The target was an archaeal universal stress protein: MRILVPIADRKLGFRALDVAIDEAKLRNWKVVVMCSLPGGDKTTSEDVERAENLLNEAVEIAKSKGVDAEKVLSVRGKGAGEDIVSFSEEIKAEMIVMGCGIVKDQFTHELRDTTKYVILNSKKPVILVK

The starting binder was a nanobody (VHH): EVQLVESGGGVVQPGGSLRLSCVASRITRDYIIFAWYRQTPGNQRDWLATISYLGRASYADSVKGRFTVSRDNAKNTVYLQMNSLRPEDTALYYCRDMNDFYWGQGTLVTVSS

Modelled complex:
Amino acid sequence: MRILVPIADRKLGFRALDVAIDEAKLRNWKVVVMCSLPGGDKTTSEDVERAENLLNEAVEIAKSKGVDAEKVLSVRGKGAGEDIVSFSEEIKAEMIVMGCGIVKDQFTHELRDTTKYVILNSKKPVILVK
Amino acid sequence: EVQLVESGGGVVQPGGSLRLSCVASRITRDYIIFAWYRQTPGNQRDWLATISYLGRASYADSVKGRFTVSRDNAKNTVYLQMNSLRPEDTALYYCRDMNDFYWGQGTLVTVSS
């Protein structure tokens, strides 16, 4: 039984990871931590290395808290939300736990596109972490 | 840990084609994502293509349209079809496990006139 944990940074991403670790402990499930990069010339070797380091750190956090953890780096041809939803089906995840991406400024207060897509298209339970 | 063995490298003239294979063994999970990289002397390994378990592929712009990645899950094998090869494609080509980040040993492709 798997919880998919998409992350993009140490701040919101690791807050989501902590929630996923707690949920996995309760159920004796594992976490699968995922980074999704766009591919093409928008993704450099440095971006890949940064994502690898983030994933390695995330897995070590989960293991240090007694949770079985796996990681995956996906380099996609589509949007991040589509990649997350598709991969959740590929691994038969039971739920998705992810950061709640928000755009907020003087005139805007809405969900980021990735967050919106996952909410609208996932058939799995989704926990959004602020 | 997964083991990756590349094969199919060789010498080819510009405009030619090669098909690389990467056989994976000691697989501990059912959703491995594979990638192809290449490396020239004195440089970092450059990402070329990634393929998901169900066959969703993406490509670096430098090879898009010329290279095609595919996989055969029954054989635990990933392929890189390289067409319209150019001298700048000369490199050591690596298969990589994008889950635990293990590398194969590489297979040499030389494109020379």

The site centred on a target strand, Glu70 to Val75, and its flanking helices. Binder CDR3 paired with the strand and reached target Glu52 and Leu55. CDR1 covered target Val72, Phe87 and Ile91, while CDR2 faced the acidic target residues Asp83 and Glu90.

All structures and changes in binding were computed, with nothing measured at the bench. Each step edited the incumbent, the best design so far. Numbering is sequential along each chain, not an antibody scheme, and residues are the binder's unless marked as the target's.

## Step 1: Tyr59Asn

The Tyr59Asn variant brought no predicted gain or loss and was set aside. Neither side chain at this CDR2 position made steady contact with the target, which probably explains the indifference.

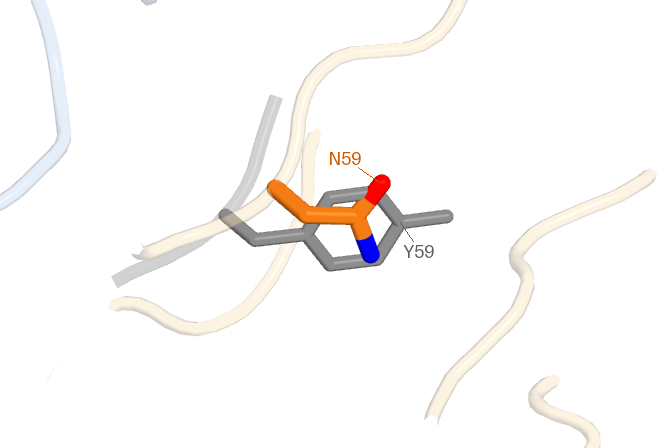
Tyr59Asn, with the old side chain gray and the new one orange; target residues, blue in close-ups, are too distant to appear here. Throughout, dashed lines are the polar contacts of just the one model drawn; the discussion ignores those that don't recur across predictions.

## Step 2: Thr50Trp/Ser52His/Asn99Leu

Thr50Trp/Ser52His/Asn99Leu was expected to weaken the complex greatly and was dropped. Thr50 had grazed target Val75, while Ser52 and Asn99 had hydrogen-bonded to target Glu90 and the target Lys71 backbone, respectively. The variant could not be placed reliably, so crowding and lost hydrogen bonds are only plausible causes.

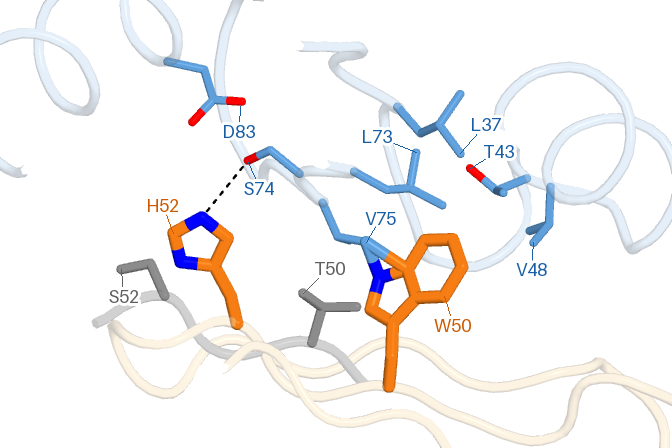
Thr50Trp/Ser52His, with target residues including Leu73, Ser74, Val75 and Asp83.

## Step 3: Ile33Met

With Ile33Met, the binder ranked above the incumbent in predicted binding and replaced it. In CDR1, Met33 kept isoleucine's contacts with target Val72 and Phe87 and also reached target Ser74. The longer, unbranched chain probably fitted better between strand and helix. Leu54 also gained a backbone hydrogen bond to target Glu90.

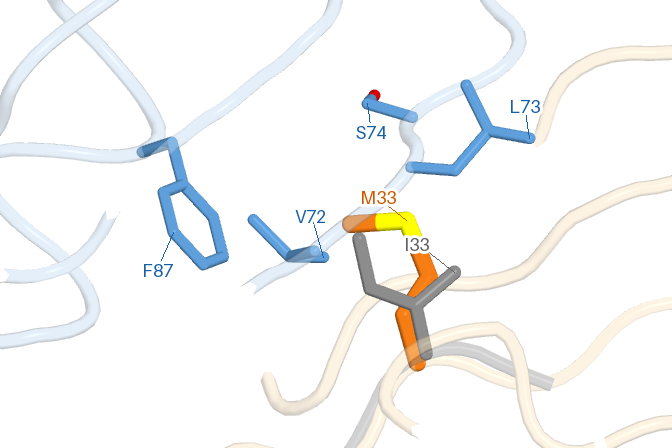
Ile33Met, with target Val72, Leu73, Ser74 and Phe87.

## Step 4: Leu54Asp/Arg96Met

For Leu54Asp/Arg96Met, the computed call was far worse. Leu54 had rested against target Glu90, and Arg96 had formed a salt bridge with target Glu52. No trustworthy pose emerged, but adding an acid beside one glutamate and removing another's positive partner could both have hurt.

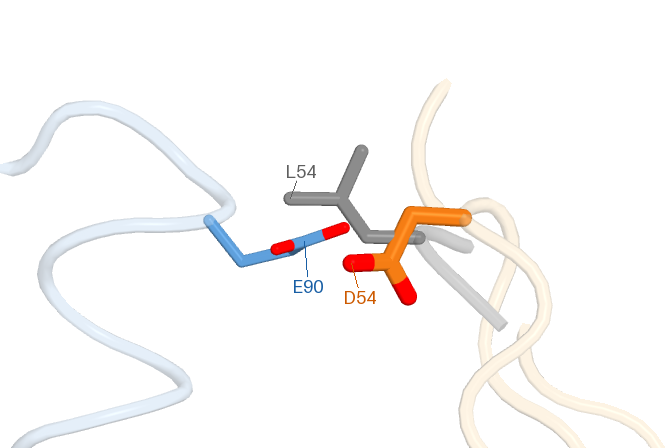
Leu54Asp, with target Glu90.

## Step 5: Arg29Ser/Met33Ile/Asp100Glu

After Arg29Ser/Met33Ile/Asp100Glu, the complex was predicted to form far less readily. Position 29 still only brushed target Glu70, and Glu100 preserved the salt bridge to target Lys71. Ile33 lost the contact with target Ser74. Step 3 makes that reversion a suspect, though the contacts hardly explain so large a drop.

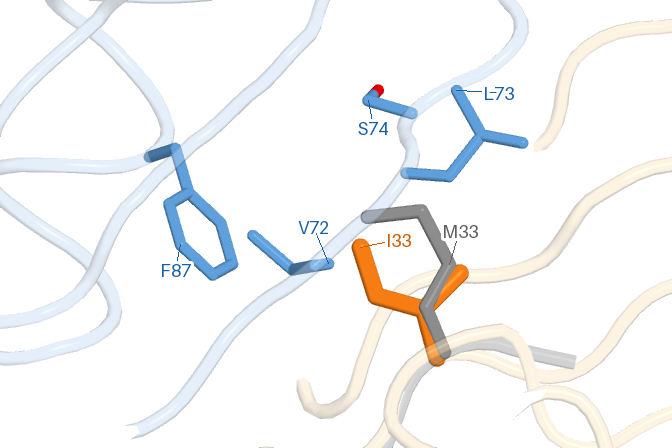
Met33Ile, with target Val72, Leu73, Ser74 and Phe87.

## Step 6: Ser52Asn/Leu54Ile/Arg56Ile

The Ser52Asn/Leu54Ile/Arg56Ile variant was dropped, with far worse predicted binding. All three CDR2 positions let go of target Glu90, losing Ser52's hydrogen bond, Leu54's packing and backbone bond, and Arg56's salt bridge. In the shifted pose Tyr53 leaned on that glutamate, apparently a poor substitute for polar partners.

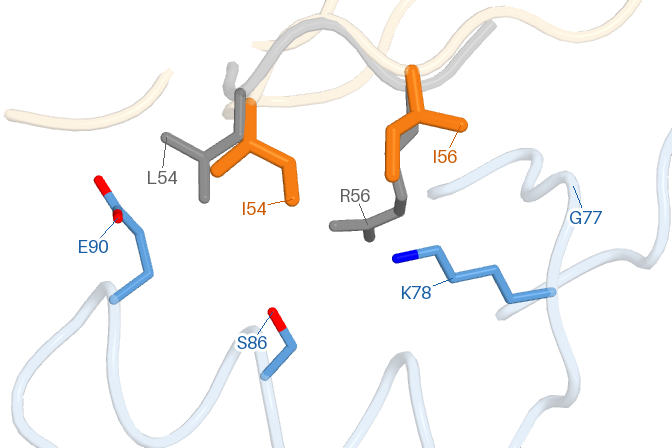
Leu54Ile/Arg56Ile, with the old binder laid onto the new pose beside target Gly77, Lys78, Ser86 and Glu90.

## Step 7: Thr50Pro/Ser52Asn/Tyr53Gln

Thr50Pro/Ser52Asn/Tyr53Gln was expected to weaken the complex. Pro50 still lay against target Val75, but Asn52 lost serine's hydrogen bond to target Glu90, and Gln53 merely rested on that glutamate where the Tyr53 backbone had bonded to it. Those losses may have mattered, as might proline's constraint on the backbone.

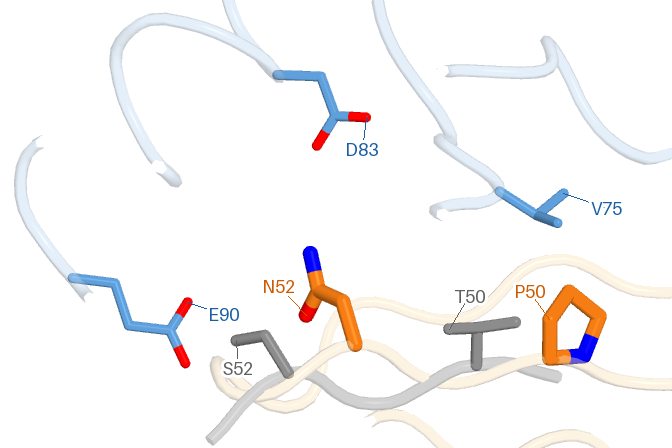
Thr50Pro/Ser52Asn, with target Val75, Asp83 and Glu90.

## Step 8: Asp30Arg/Ser52Ile/Phe101Thr

With Asp30Arg/Ser52Ile/Phe101Thr, predicted binding fell far below the incumbent's, and the pose was uncertain. The edits reversed the charge facing target Arg2, removed the hydroxyl bonded to target Glu90, and took away a ring nestled against target Glu52, Leu55, Lys71 and Leu73. Any of these could have contributed.

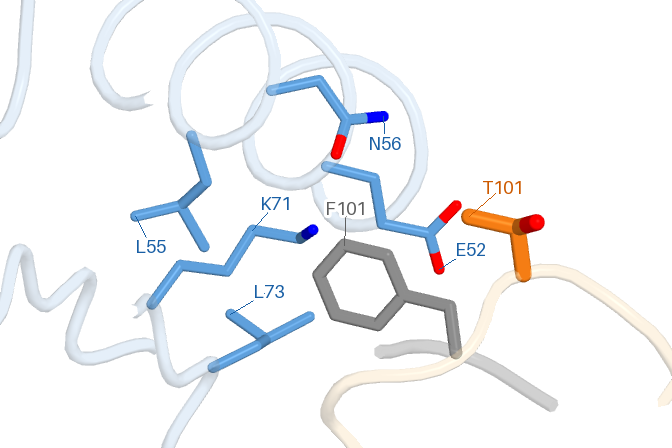
Phe101Thr, with the variant laid onto the earlier pose beside target Glu52, Leu55, Asn56, Lys71 and Leu73.

## Step 9: Ser52Thr

For Ser52Thr, the computed call was no real difference, so serine stayed. Threonine kept the hydrogen bond to target Glu90 and added some packing there, suggesting room for a methyl group beside the hydroxyl. Thr50 replaced Ser58 in bonding to the target Val75 backbone.

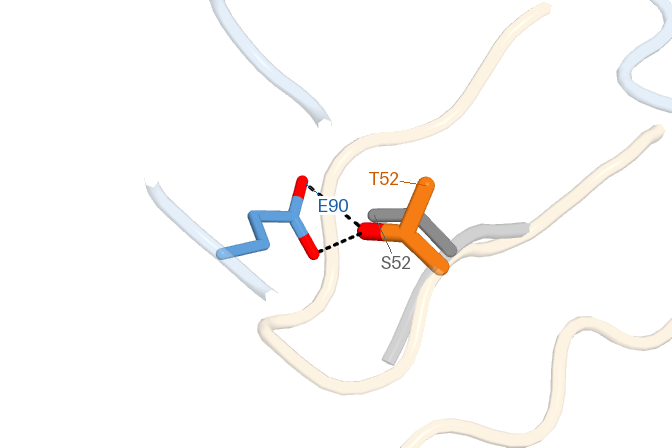
Ser52Thr, with target Glu90.

## Step 10: Tyr53Trp

After Tyr53Trp, the complex was predicted to form about as readily, and the incumbent stood. Position 53 lost its backbone hydrogen bond to target Glu90, and the larger ring only skimmed that residue. New contacts, including a bond from Thr50 to the target Val75 backbone, may have compensated.

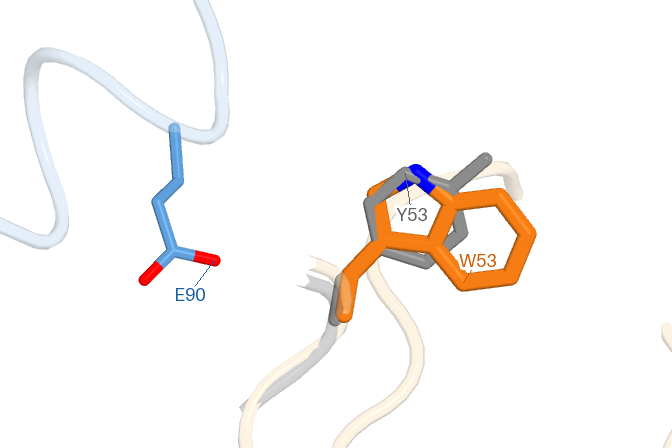
Tyr53Trp, with target Glu90.

## Step 11: Arg96Tyr

The Arg96Tyr variant showed no clear predicted gain or loss and was not kept. A hydrogen bond replaced the salt bridge to target Glu52, while contacts elsewhere came and went. A neutral donor therefore seemed adequate at this CDR3 position.

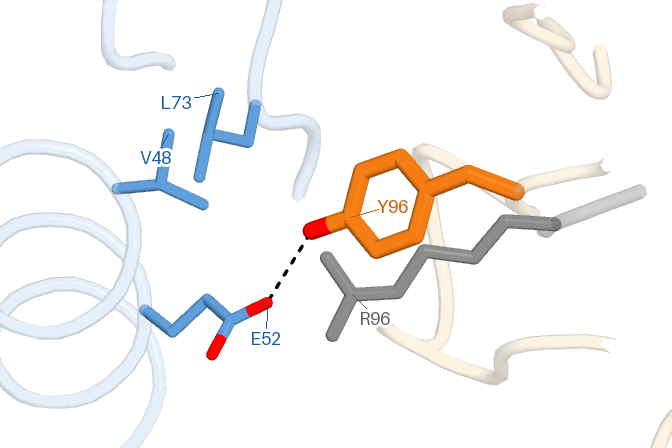
Arg96Tyr, with target Val48, Glu52 and Leu73.

## Step 12: Asp30Glu/Tyr31Phe

Asp30Glu/Tyr31Phe was expected to strengthen the complex and was carried forward. Glu30 only grazed target Arg2, where Asp30 had made a salt bridge. Phe31 stayed against target Arg2 and Ile91 and gained target Glu90, but gave up target Phe87 and Glu70, including tyrosine's hydrogen bond to the latter. These changes, mostly losses, do not explain the gain, and neither edit was tried alone.

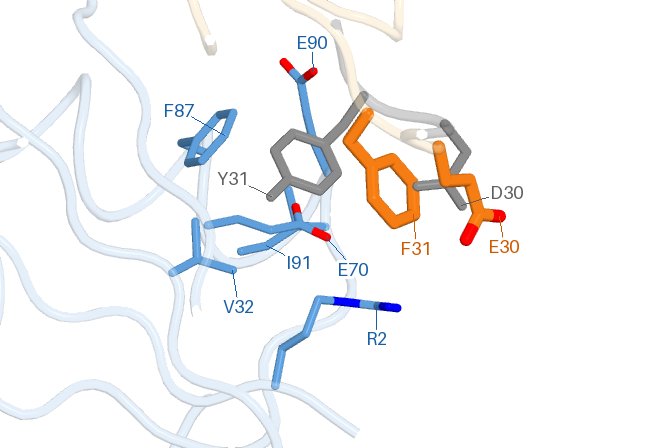
Asp30Glu/Tyr31Phe, with target Arg2, Val32, Glu70, Phe87, Glu90 and Ile91.

## Step 13: Arg29Ser/Ser52Thr/Asp100Glu

With Arg29Ser/Ser52Thr/Asp100Glu, the binder ranked above the incumbent in predicted binding and took its place. Ser29 gave up the salt bridge Arg29 had by then formed with target Glu70, while Glu30 gained a backbone hydrogen bond to that residue despite their like charges. Thr52 kept the bond to target Glu90 and added packing, and Glu100 retained the bridge to target Lys71.

These edits had appeared in steps 5 and 9 without a gain, so their value probably depended on the combination or on the surrounding CDR1 residues.

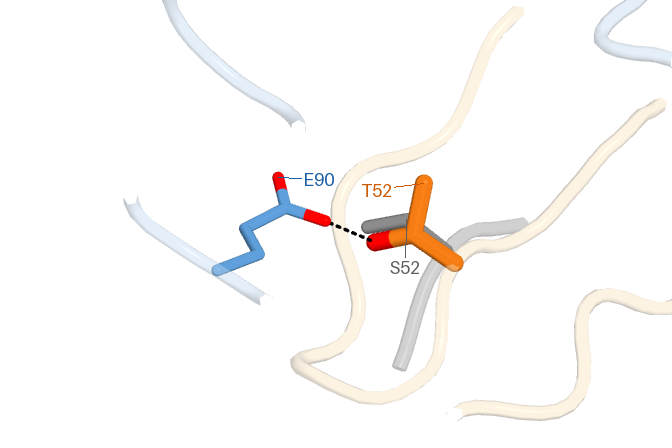
Ser52Thr, with target Glu90.

## Step 14: Ser29Lys/Arg56Ile

For Ser29Lys/Arg56Ile, the computed call was worse. Lys29 settled against target Glu70, and Glu30 lost its backbone bond there. Arg56 had bridged target Asp83 and Glu90, whereas Ile56 scarcely reached their helix. Losing a long, positive side chain at this acidic patch was a likely cost.

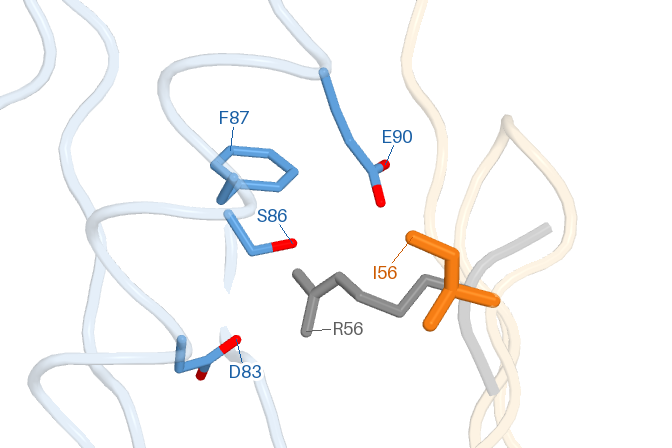
Arg56Ile, with target Asp83, Ser86, Phe87 and Glu90.

## Step 15: Thr50Gly/Leu54His

After Thr50Gly/Leu54His, the complex was predicted to form far less readily. Gly50 lost threonine's hydrogen bond to the target Val75 backbone, and His54 made only glancing contact with target Glu90, where leucine had packed. CDR2 may thus have loosened at both strand and helix.

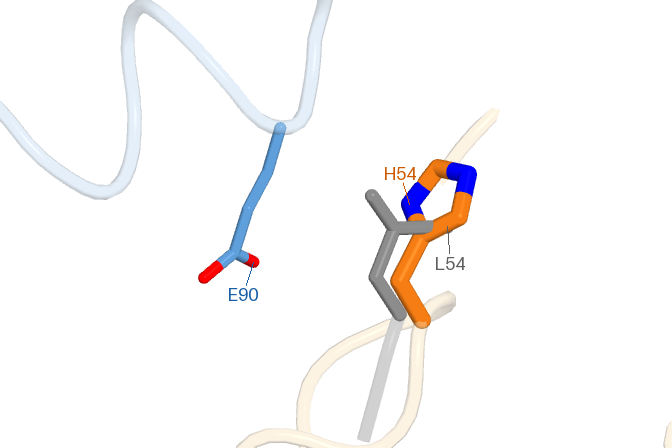
Leu54His, with target Glu90.

## Step 16: Met33Gln/Asn99Ser

The Met33Gln/Asn99Ser variant was predicted to bind worse and was dropped. Gln33 kept target Val72 but lost target Ser74 and Phe87, suggesting that an amide suited this largely hydrophobic patch less well. Ser99 still bonded to the target Lys71 backbone but lacked asparagine's contact with target Val72.

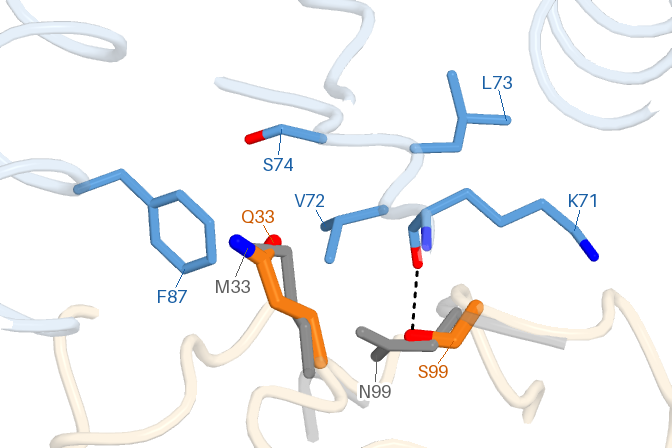
Met33Gln/Asn99Ser, with target Lys71, Val72, Leu73, Ser74 and Phe87.

## Step 17: Arg96His/Asn99Gly/Glu100Arg

Arg96His/Asn99Gly/Glu100Arg was expected to weaken the complex greatly. His96 traded the salt bridge with target Glu52 for a hydrogen bond, as tyrosine had done harmlessly in step 11. Suspicion therefore fell more on the losses at target Lys71: Gly99 no longer bonded to its backbone, and the now positive Arg100 could not pair with its charge.

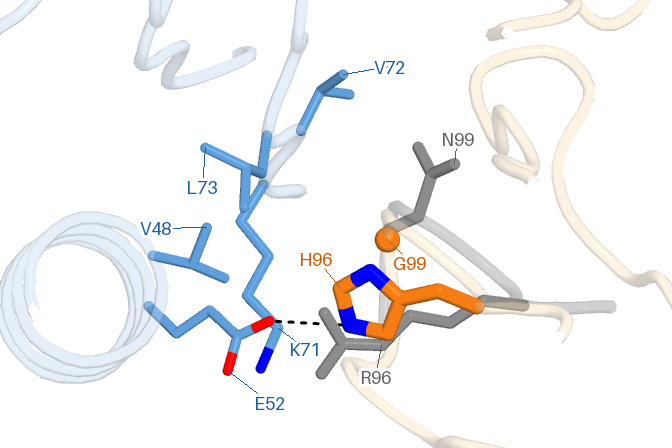
Arg96His/Asn99Gly, with target Val48, Glu52, Lys71, Val72 and Leu73.

## Step 18: Arg56Asn/Asn99Ser

With Arg56Asn/Asn99Ser, predicted binding ranked far below the incumbent's. The short, neutral Asn56 lost the salt bridges to target Asp83 and Glu90. Ser99 again kept its hydrogen bond but no longer touched target Val72. The lost charge probably mattered, though neither edit was isolated.

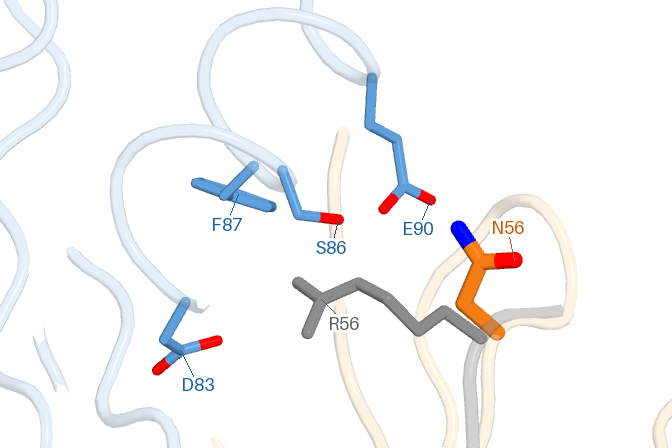
Arg56Asn, with target Asp83, Ser86, Phe87 and Glu90.

## The resulting design

The best design came from step 13 and carried Arg29Ser/Asp30Glu/Tyr31Phe/Ile33Met/Ser52Thr/Asp100Glu. Its predicted binding was far better than the starting binder's, and its interface was modelled with confidence.

Its sequence was: EVQLVESGGGVVQPGGSLRLSCVASRITSEFIMFAWYRQTPGNQRDWLATITYLGRASYADSVKGRFTVSRDNAKNTVYLQMNSLRPEDTALYYCRDMNEFYWGQGTLVTVSS

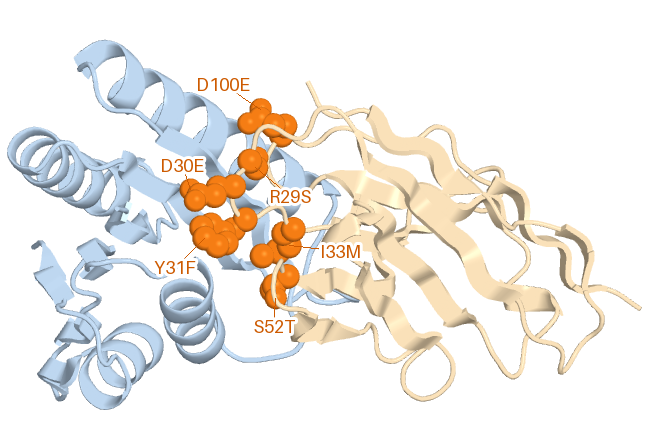
The whole final complex, with the target pale blue, the binder pale orange and side chains that differ from the start as orange spheres.

## What this target wants

In CDR1, the predictions favored a flexible hydrophobic side chain at position 33, against target Val72, Ser74 and Phe87. Ile33Met was the only edit shown to help on its own. Phe31 against target Arg2 and Ile91 was favored together with Glu30, which formed a salt bridge with target Arg2 in the final model.

In CDR2, they favored surrounding target Glu90 with a small hydroxyl at 52, leucine at 54 and arginine at 56, the last also reaching target Asp83. Thr50 bonded to the target Val75 backbone, with framework Trp47 packed alongside.

In CDR3, they favored a grip on the target strand: Met98 paired backbone to backbone with target Leu73, Asn99 and an acid at 100 held target Lys71, and aromatic Phe101 covered target Leu55 and Leu73. Either arginine or tyrosine at 96 served as a donor to target Glu52.

The predictions disfavored designs that removed the hydroxyl at 52 or the charge at 56, replaced Met33 or Leu54, or put arginine at 30 or 100 opposite basic target residues. These cautions came mostly from combined edits, so each position's share remains an inference.